# An antibody Fv against an MqsA family antitoxin

The surface covered by this binder combines a cysteine-bearing loop, a group of strands with several hydrophobic side chains, and one face of a helix. It belongs to an MqsA family antitoxin from a type II toxin-antitoxin system.

Target sequence: MAHNYGDCSFCGGEVKEQRVELEYRYKGQLYLFENVPVGVCQQCGEKFLTAEVAKIIEHMVKTKQKWDKTITVPVAVFHKSAIV

Starting Fv: VH: QVQLVESGGGVVRPGRSLRLSCAASGFTFSSYVMNWVRQAPGKGLEWVAYITRGGRKAYYRDSVKGRFTISRDDSKNTLYLQMNSLRTEDTAVYYCARQDHLKIGGFAVLTGLDVWGLGTTVTVSS VL: DIVMTQSPLSLSVTPGEPASISCRSSQSLDYLDGHAFLDWYLQKPGHSPQLLIYLSFIRASGVPDRFSGSGSGTEYTLKISRVEAEDVGVYYCMQNYQRPYTFGQGTKLEIK

Modelled complex:
Amino acid sequence: MAHNYGDCSFCGGEVKEQRVELEYRYKGQLYLFENVPVGVCQQCGEKFLTAEVAKIIEHMVKTKQKWDKTITVPVAVFHKSAIV
Amino acid sequence: QVQLVESGGGVVRPGRSLRLSCAASGFTFSSYVMNWVRQAPGKGLEWVAYITRGGRKAYYRDSVKGRFTISRDDSKNTLYLQMNSLRTEDTAVYYCARQDHLKIGGFAVLTGLDVWGLGTTVTVSS
Amino acid sequence: DIVMTQSPLSLSVTPGEPASISCRSSQSLDYLDGHAFLDWYLQKPGHSPQLLIYLSFIRASGVPDRFSGSGSGTEYTLKISRVEAEDVGVYYCMQNYQRPYTFGQGTKLEIK
């Protein structure tokens, strides 16, 4: 999928596509997306997600029934006595 | 106190030039994208231009492109609008406006024009 | 250019009653997580515009909670739950989805 990022809206620098891992929370659930195309400004380092990609991500969490894989995430709970 | 104050408006004949200034105080001017917005007498709001942080790029509405130049001097906390080849349809109150920003999900977005100046009046008439 | 169309263009409201102003865009302004690139501004008589709502639903600092914004896609609404005399002025929607930024025509709110 080709994406046109244009100039950085913040600083006017060149924006280049980078493929990243993205965590996305939807209705209390955590989703992980791999290989997500984002724009990264080469001048100021700001990261941009296009509206097109944002819509695709939201569509997937709303309608996708079969995921490529799942992961297990350890959870630690802070207790009063545990921190003492 | 966050404040923007425009100056440099006046009455000029068509084809002449004016330079508007906008003095900023109470915030880190260099951290913000800055805009000019105008309002013709009895009419609505019309975006004119914005300039990026650091002044690297400027963007204009089509009707002023090639005639107007937005610029900034971060050492003086001042935004400028150089208006050349003025036309009667450029008659308006000109506002400078600060554009805010935030991150959504770690991604940068420009948001609203959260601070406006008082405006300076430009009248272009024969 | 994205065309912004407001309705109504004028509105006369009894104090204490609700008011609703609509804004339609010629294309979707949607972004992520229910946000959209749509602002609401109020210009009181004789004053500069002031930001009321940004990202379609977030109230700007100092804006009373009787103001709320909603909508998605191409249709957006500003609601005032109980109109007060200080709410008189012209309301504008604006998109910053893309350049050039464009405003609606304005909605003049008056008190009966």
């Amino acid at each position: 999928m080709a994406h046109n990022y244009g100039d950085c809206s913040f600083c006017g620098g060149e924006v280049k596509e980078q493929r990243v891992e993205l965590e996305y929370r939807y209705k209390g659930q955590l989703y992980l997306f791999e290989n997500v195309p984002v724009g990264v400004c080469q001048q100021c380092g700001e990261k941009f997600l296009t509206a097109e990609v944002a819509k695709i991500i939201e569509h997937m969490v709303k309608t996708k029934q079969k995921w490529d894989k799942t992961i297990t995430v350890p959870v630690a709970v802070f207790h009063k006595s545990a921190i003492v | 106190q966050v404040q923007l104050v425009e100056s440099g408006g006046g009455v000029v004949r068509p084809g002449r030039s004016l330079r508007l200034s906008c003095a900023a105080s109470g915030f880190t001017f260099s951290s913000y994208v800055m805009n000019w917005v105008r309002q013709a007498p009895g009419k609505g709001l019309e975006w004119v231009a914005y300039i990026t942080r650091g002044g690297r790029k400027a963007y204009y509405r089509d009707s002023v492109k090639g005639r107007f130049t937005i610029s900034r001097d971060d050492s003086k906390n001042t935004l400028y609008l150089q208006m050349n080849s003025l036309r009667t349809e450029d008659t308006a109150v000109y506002y400078c406006a600060r554009q805010d920003h935030l991150k959504i999900g770690g991604f940068a977005v420009l948001t609203g024009l959260d601070v406006w100046g008082l405006g300076t009046t430009v009248t272009v008439s024969s | 250019d994205i065309v912004m169309t407001q309705s109504p263009l004028s509105l006369s409201v009894t104090p204490g009653e609700p008011a609703s102003i609509s804004c339609r865009s010629s294309q979707s302004l949607d972004y992520l997580d229910g946000h959209a690139f749509l602002d609401w501004y109020l210009q009181k008589p004789g004053h500069s515009p002031q930001l009321l709502i940004y990202l379609s639903f977030i109230r700007a600092s100092g804006v009373p909670d009787r103001f709320s914004g909603s909508g998605s896609g191409t249709e957006y609404t500003l609601k005032i739950s109980r109109v007060e005399a200080e709410d008189v002025g012209v309301y504008y929607c604006m998109q910053n989805y893309q350049r050039p930024y464009t405003f609606g025509q304005g909605t003049k709110l008056e008190i009966k």

All structures and binding outcomes here are computed predictions, with no experimental measurement behind them. Binder residues carry the label VH or VL, and unlabelled residues belong to the target. Numbering runs sequentially along each chain and follows no antibody scheme. Each mutant is built from, and compared with, the best design so far.

## The helix face and the margins of the site

What does VL I58L do in CDR-L2?

Prediction: Binding is expected to stay about the same, and the mutation is not kept. Neither isoleucine nor leucine makes a lasting contact with the target here, so exchanging these similar side chains plausibly matters little, although VL Tyr31 picks up a contact with Ala51.

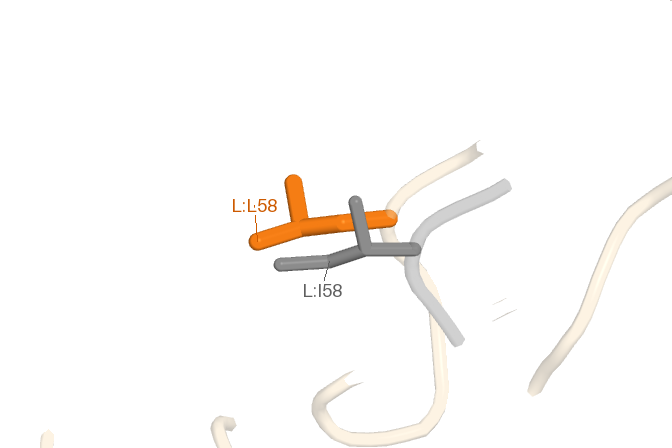
VL I58L, with no target residue near enough to draw; close-ups show the old side chain in gray, the new one in orange and target residues in blue. In every panel, a dashed line is a polar contact in that particular model; the text follows the consensus of the predictions, so the two can differ.

How does VL Y31L fare in CDR-L1?

Prediction: The mutation is predicted to weaken binding, so tyrosine stays. VL Tyr31 hydrogen-bonds to the backbone of Leu49 and rests against Leu49 and Ala54. Leucine, shorter and without a hydroxyl, only grazes Ala54, and neighbouring VL Leu32 loses Leu49 too. The position seems to need tyrosine's reach and polar tip.

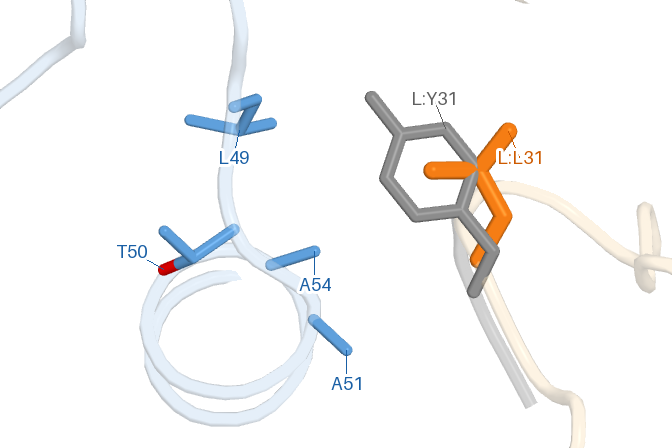
VL Y31L beside Leu49, Thr50, Ala51 and Ala54.

What follows from VH L102T in CDR-H3?

Prediction: Predicted binding is stronger, and this mutant becomes the best design so far. Neither residue holds a steady contact with the target. VL Tyr31 gains Ala51, but it also does so with VL I58L, to no benefit, so the contacts leave this result unexplained.

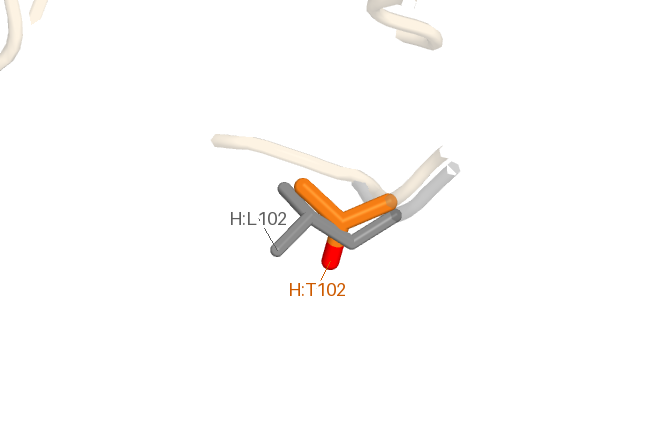
VH L102T, with no target residue close enough to show.

What happens with VL L32F, where strands meet helix?

Prediction: This change is expected to enhance affinity and is carried forward. Phenylalanine lies against the same residues as leucine: Tyr24, Leu49, Ala54 and Glu58. Its broad ring may fill this largely hydrophobic patch more completely. Nearby, VL Asp33 gains contact with Tyr24, while VL Tyr31 gives up Ala54.

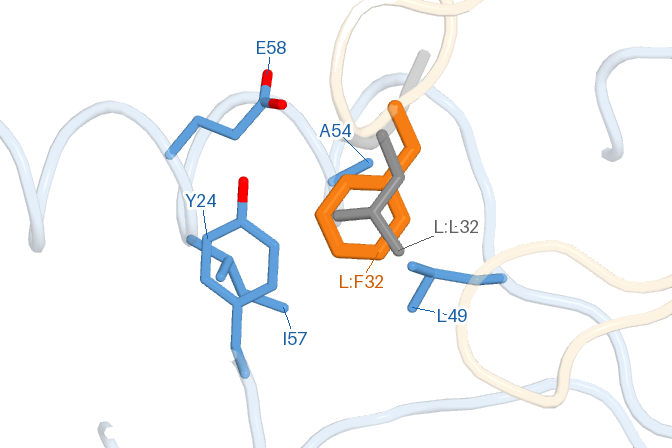
VL L32F among Tyr24, Leu49, Ala54, Ile57 and Glu58.

## The cysteine loop and the adjoining strands

What do VH Y59N and VH A108V do together?

Prediction: The pair is predicted to impair binding, and neither is kept. VH Tyr59 hydrogen-bonds to Asp7, whereas the shorter asparagine has no stable partner on the target. At VH 108, valine retains alanine's backbone hydrogen bond with Lys47 and its contacts with Glu46 and Phe48, but loses Phe10. VH Arg56 also stops packing against Gln43. This mutant alone cannot show which mutation is responsible.

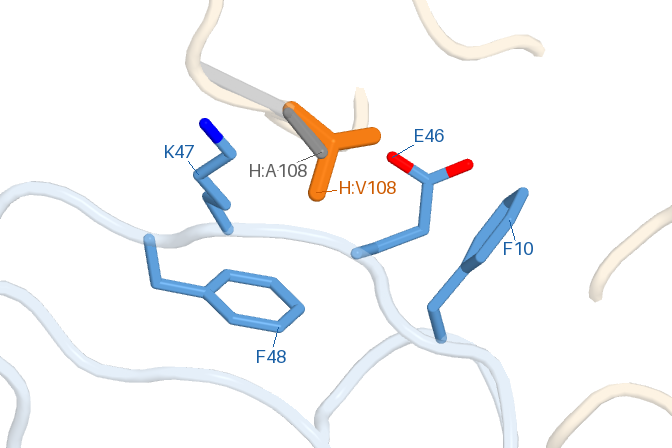
VH A108V with Phe10, Glu46, Lys47 and Phe48.

How do VH Y50D and VH T52H fare in CDR-H2?

Prediction: Predicted binding is weaker, so both are dropped. Aspartate loses the hydrogen bond from VH Tyr50 to the Ser9 backbone. Histidine trades threonine's bond to the Cys11 backbone for bonds to the backbones of Cys8 and Gly12, and adds Ser9 to the existing contacts with Phe10, Cys11 and Gly12. Farther off, VL Tyr97 loses Ala51. An unpartnered charge or a bulkier ring could be costly, but their effects cannot be separated here.

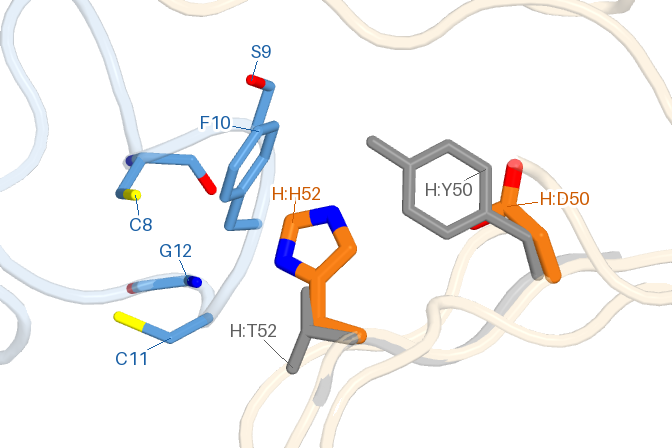
VH Y50D and VH T52H along the target loop from Cys8 to Gly12.

What comes of VH K103Y with VH G105Y in CDR-H3?

Prediction: Together they are predicted to boost binding, and both join the best design so far. VH Lys103 only brushes Glu46 at this stage, while tyrosine lies against it and forms a hydrogen bond. At VH 105, glycine has no steady contact, but tyrosine reaches Leu22 and Tyr24 and hydrogen-bonds to the Arg25 backbone. Elsewhere, VL Asp33 gains a hydrogen bond to Tyr24 and VH Tyr50 loses its bond to Ser9. A ring with a polar tip seems suited to these mixed surfaces, though neither mutation can take sole credit.

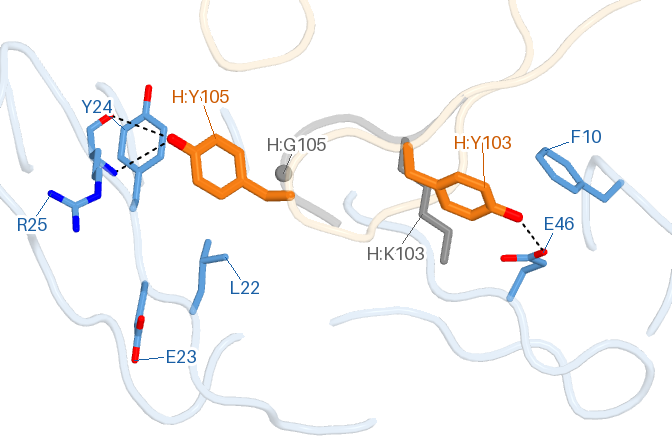
VH K103Y and VH G105Y with Phe10, Leu22, Glu23, Tyr24, Arg25 and Glu46.

## The helix rim and the hydrophobic strand surface

What is the effect of VL D30Y?

Prediction: Computed binding is essentially unchanged, and aspartate stays. It makes only glancing contact with Ala51 and Lys55, whereas tyrosine leans on Glu58 and hydrogen-bonds to it. Meanwhile VH Tyr105 loses Leu22. A new bond at the rim may do little more than replace a bond to water.

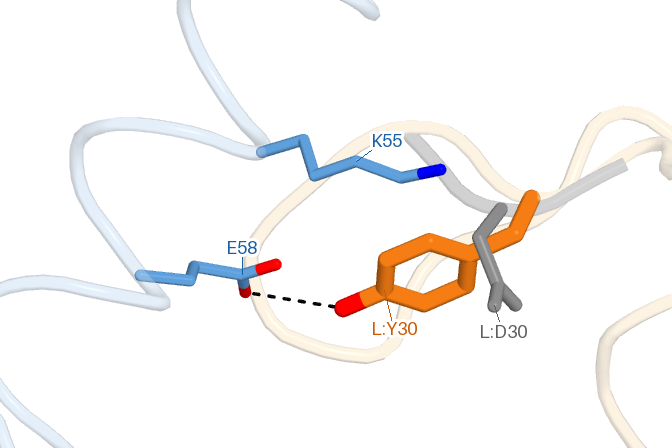
VL D30Y near Lys55 and Glu58.

How does VH F107T fare against the strands?

Prediction: It is expected to reduce affinity and is set aside. VH Phe107 spans Leu22, Val38, Lys47, Phe48 and Leu49. Threonine keeps the last three but misses Leu22 and Val38, and VH Tyr105 also loses Leu22. The smaller side chain probably leaves this hydrophobic surface underfilled.

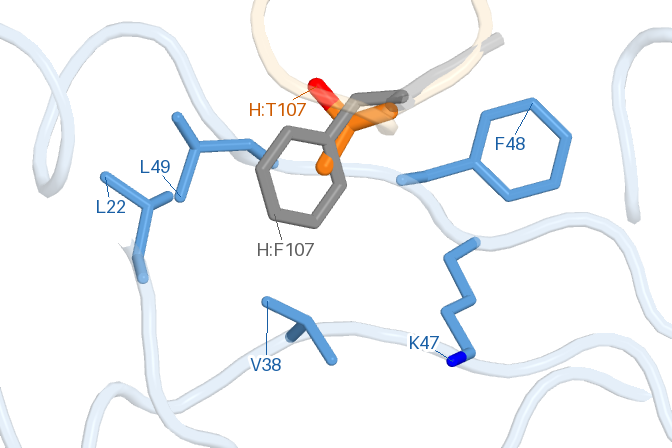
VH F107T facing Leu22, Val38, Lys47, Phe48 and Leu49.

What about VH F107V at the same position?

Prediction: Predicted binding is much weaker, so phenylalanine remains. Of the ring's partners, valine retains only Lys47 and Leu49. VH Lys57 also stops packing against Asp7, VH Tyr59 loses its bond to Asp7, and VH Tyr105 loses Leu22. Since both polar and nonpolar small replacements fall short, size and shape appear to matter beyond hydrophobicity. The wider disturbance may explain valine's larger cost.

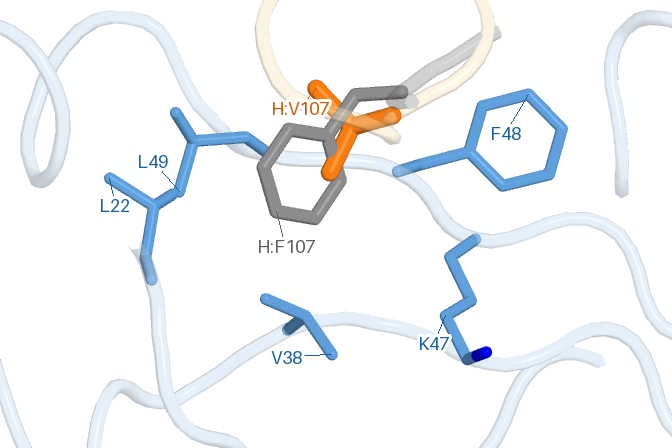
VH F107V facing Leu22, Val38, Lys47, Phe48 and Leu49.

What happens when VL F32L is paired with VL D33E?

Prediction: The combination is predicted to diminish binding and is not adopted. Leucine touches the same residues as phenylalanine. Glutamate preserves the hydrogen bond from the VL 33 backbone to Glu58, but loses aspartate's bond and packing with Tyr24. VL Tyr31 regains Ala54, and VH Tyr105 loses Leu22. Undoing VL L32F probably contributes, while the separate cost of the longer acid is unknown.

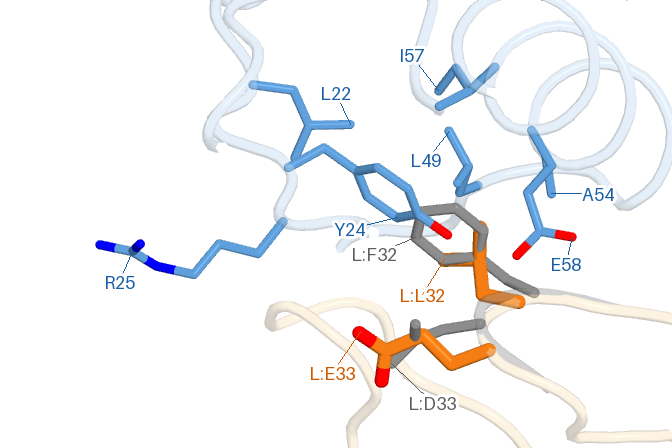
VL F32L and VL D33E with target residues including Tyr24, Leu49, Ala54 and Glu58.

## Around Phe10 and Tyr24

What does VH A108V do by itself?

Prediction: Modelled binding stays about level, and alanine is retained. Valine again loses Phe10 while keeping Glu46, Phe48 and the backbone bond with Lys47. VH Tyr50 regains its bond to Ser9, while VH Arg56 loses Cys11 and VH Tyr105 loses Leu22. This tolerance points to VH Y59N as the likelier cause of the earlier pair's decline, although the surrounding design has since changed.

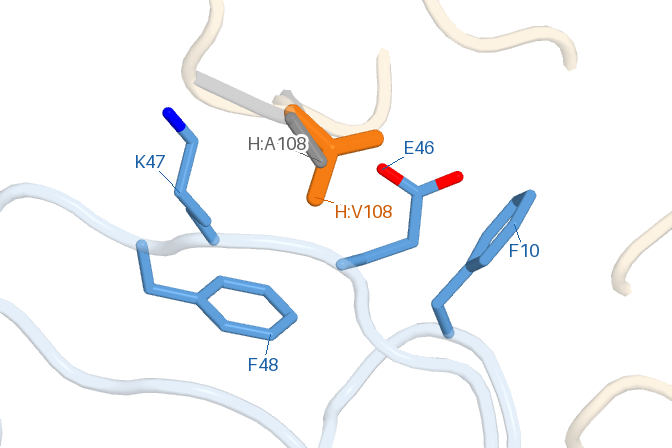
VH A108V beside Phe10, Glu46, Lys47 and Phe48.

How does VL F32G affect the interface?

Prediction: It is predicted to weaken binding greatly and is discarded. Glycine gives up the ring's contacts with Tyr24, Leu49 and Ala54 and scarcely reaches Glu58. VL Tyr31 regains Ala54, but packing is lost between VH Lys57 and Asp7 and between VH Tyr105 and Leu22. Removing the side chain probably uncovers the hydrophobic patch and may loosen CDR-L1.

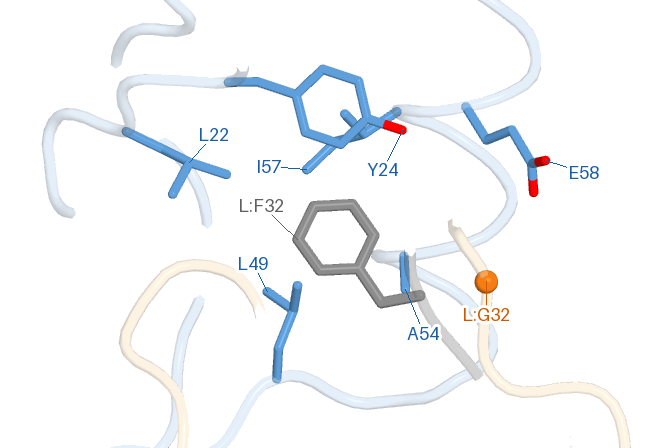
VL F32G with Leu22, Tyr24, Leu49, Ala54, Ile57 and Glu58.

What results from VH H101Y in CDR-H3?

Prediction: Expected affinity is about the same, so histidine stays. Both rings sit against Phe10, and tyrosine finds no additional partner, while VH Lys57 stops packing against Asp7. Either ring seems adequate here.

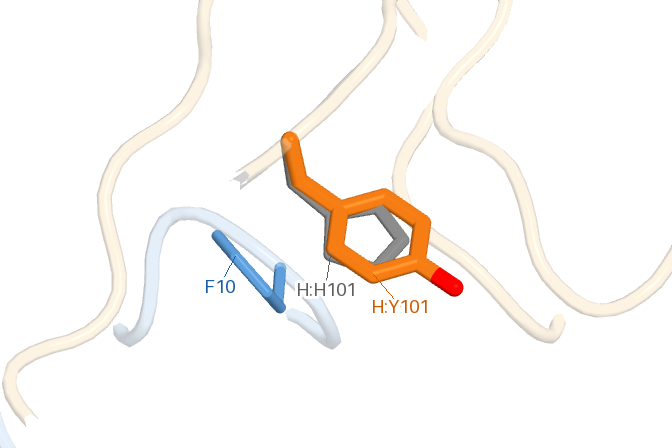
VH H101Y next to Phe10.

What do VH L110F and VL F32M do in combination?

Prediction: They are predicted to impair binding, and neither is taken forward. At VH 110, phenylalanine contacts Ser9 and Phe10 just as leucine does. At VL 32, methionine keeps Tyr24, Leu49 and Ala54 but loses Glu58. Hydrogen bonds from VH Tyr59 to Asp7 and from VL Asp33 to Tyr24 disappear, as does the contact of VH Tyr105 with Leu22, although VH Tyr50 regains Ser9 and VL Tyr31 regains Ala54. Flexible methionine may fit less well than a ring, or the bulkier VH residue may crowd the target loop.

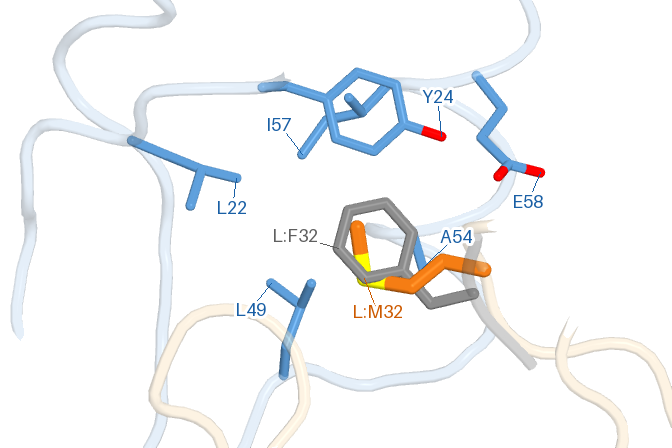
VL F32M among Leu22, Tyr24, Leu49, Ala54, Ile57 and Glu58.

## The whole interface

The best design overall carries VH L102T, VH K103Y, VH G105Y and VL L32F. Its predicted binding is much stronger than that of the starting Fv, and its interface is modelled with confidence.

Final Fv: VH: QVQLVESGGGVVRPGRSLRLSCAASGFTFSSYVMNWVRQAPGKGLEWVAYITRGGRKAYYRDSVKGRFTISRDDSKNTLYLQMNSLRTEDTAVYYCARQDHTYIYGFAVLTGLDVWGLGTTVTVSS VL: DIVMTQSPLSLSVTPGEPASISCRSSQSLDYFDGHAFLDWYLQKPGHSPQLLIYLSFIRASGVPDRFSGSGSGTEYTLKISRVEAEDVGVYYCMQNYQRPYTFGQGTKLEIK

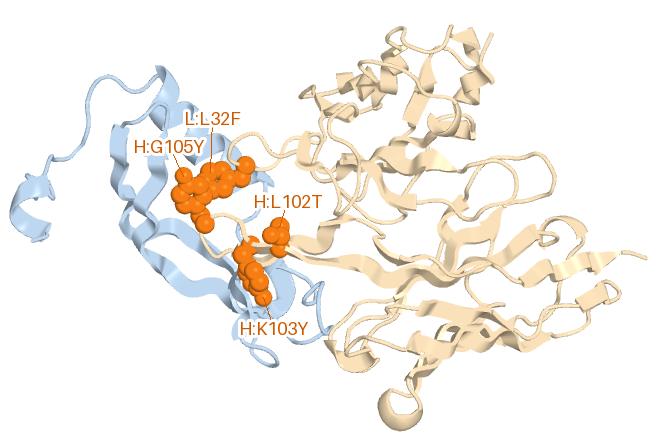
The final complex, with the target in pale blue, the binder in pale orange and the side chains that differ from the start as orange spheres.

The predictions favor large aromatic side chains over the target's hydrophobic strands and helix face. Phenylalanine suits VH 107, where it reaches Leu22 and Val38, and VL 32, where it covers Tyr24, Leu49 and Ala54. Tyrosine is favored where packing and hydrogen bonding are both available: at VL 31 and, as a pair, at VH 103 and 105. Threonine is preferred to leucine at VH 102, for reasons the contacts do not reveal.

With less certainty, because the evidence comes from paired mutations, the predictions support keeping VH Tyr50, VH Thr52, VH Tyr59 and VH Leu110 by the cysteine loop, and VL Asp33 beside Tyr24. The larger residues tried at VH 101, VH 108 and VL 30 bring no predicted gain. The changes to avoid are replacing VL Tyr31 with a shorter nonpolar residue and, above all, shrinking the side chain at VH 107 or VL 32.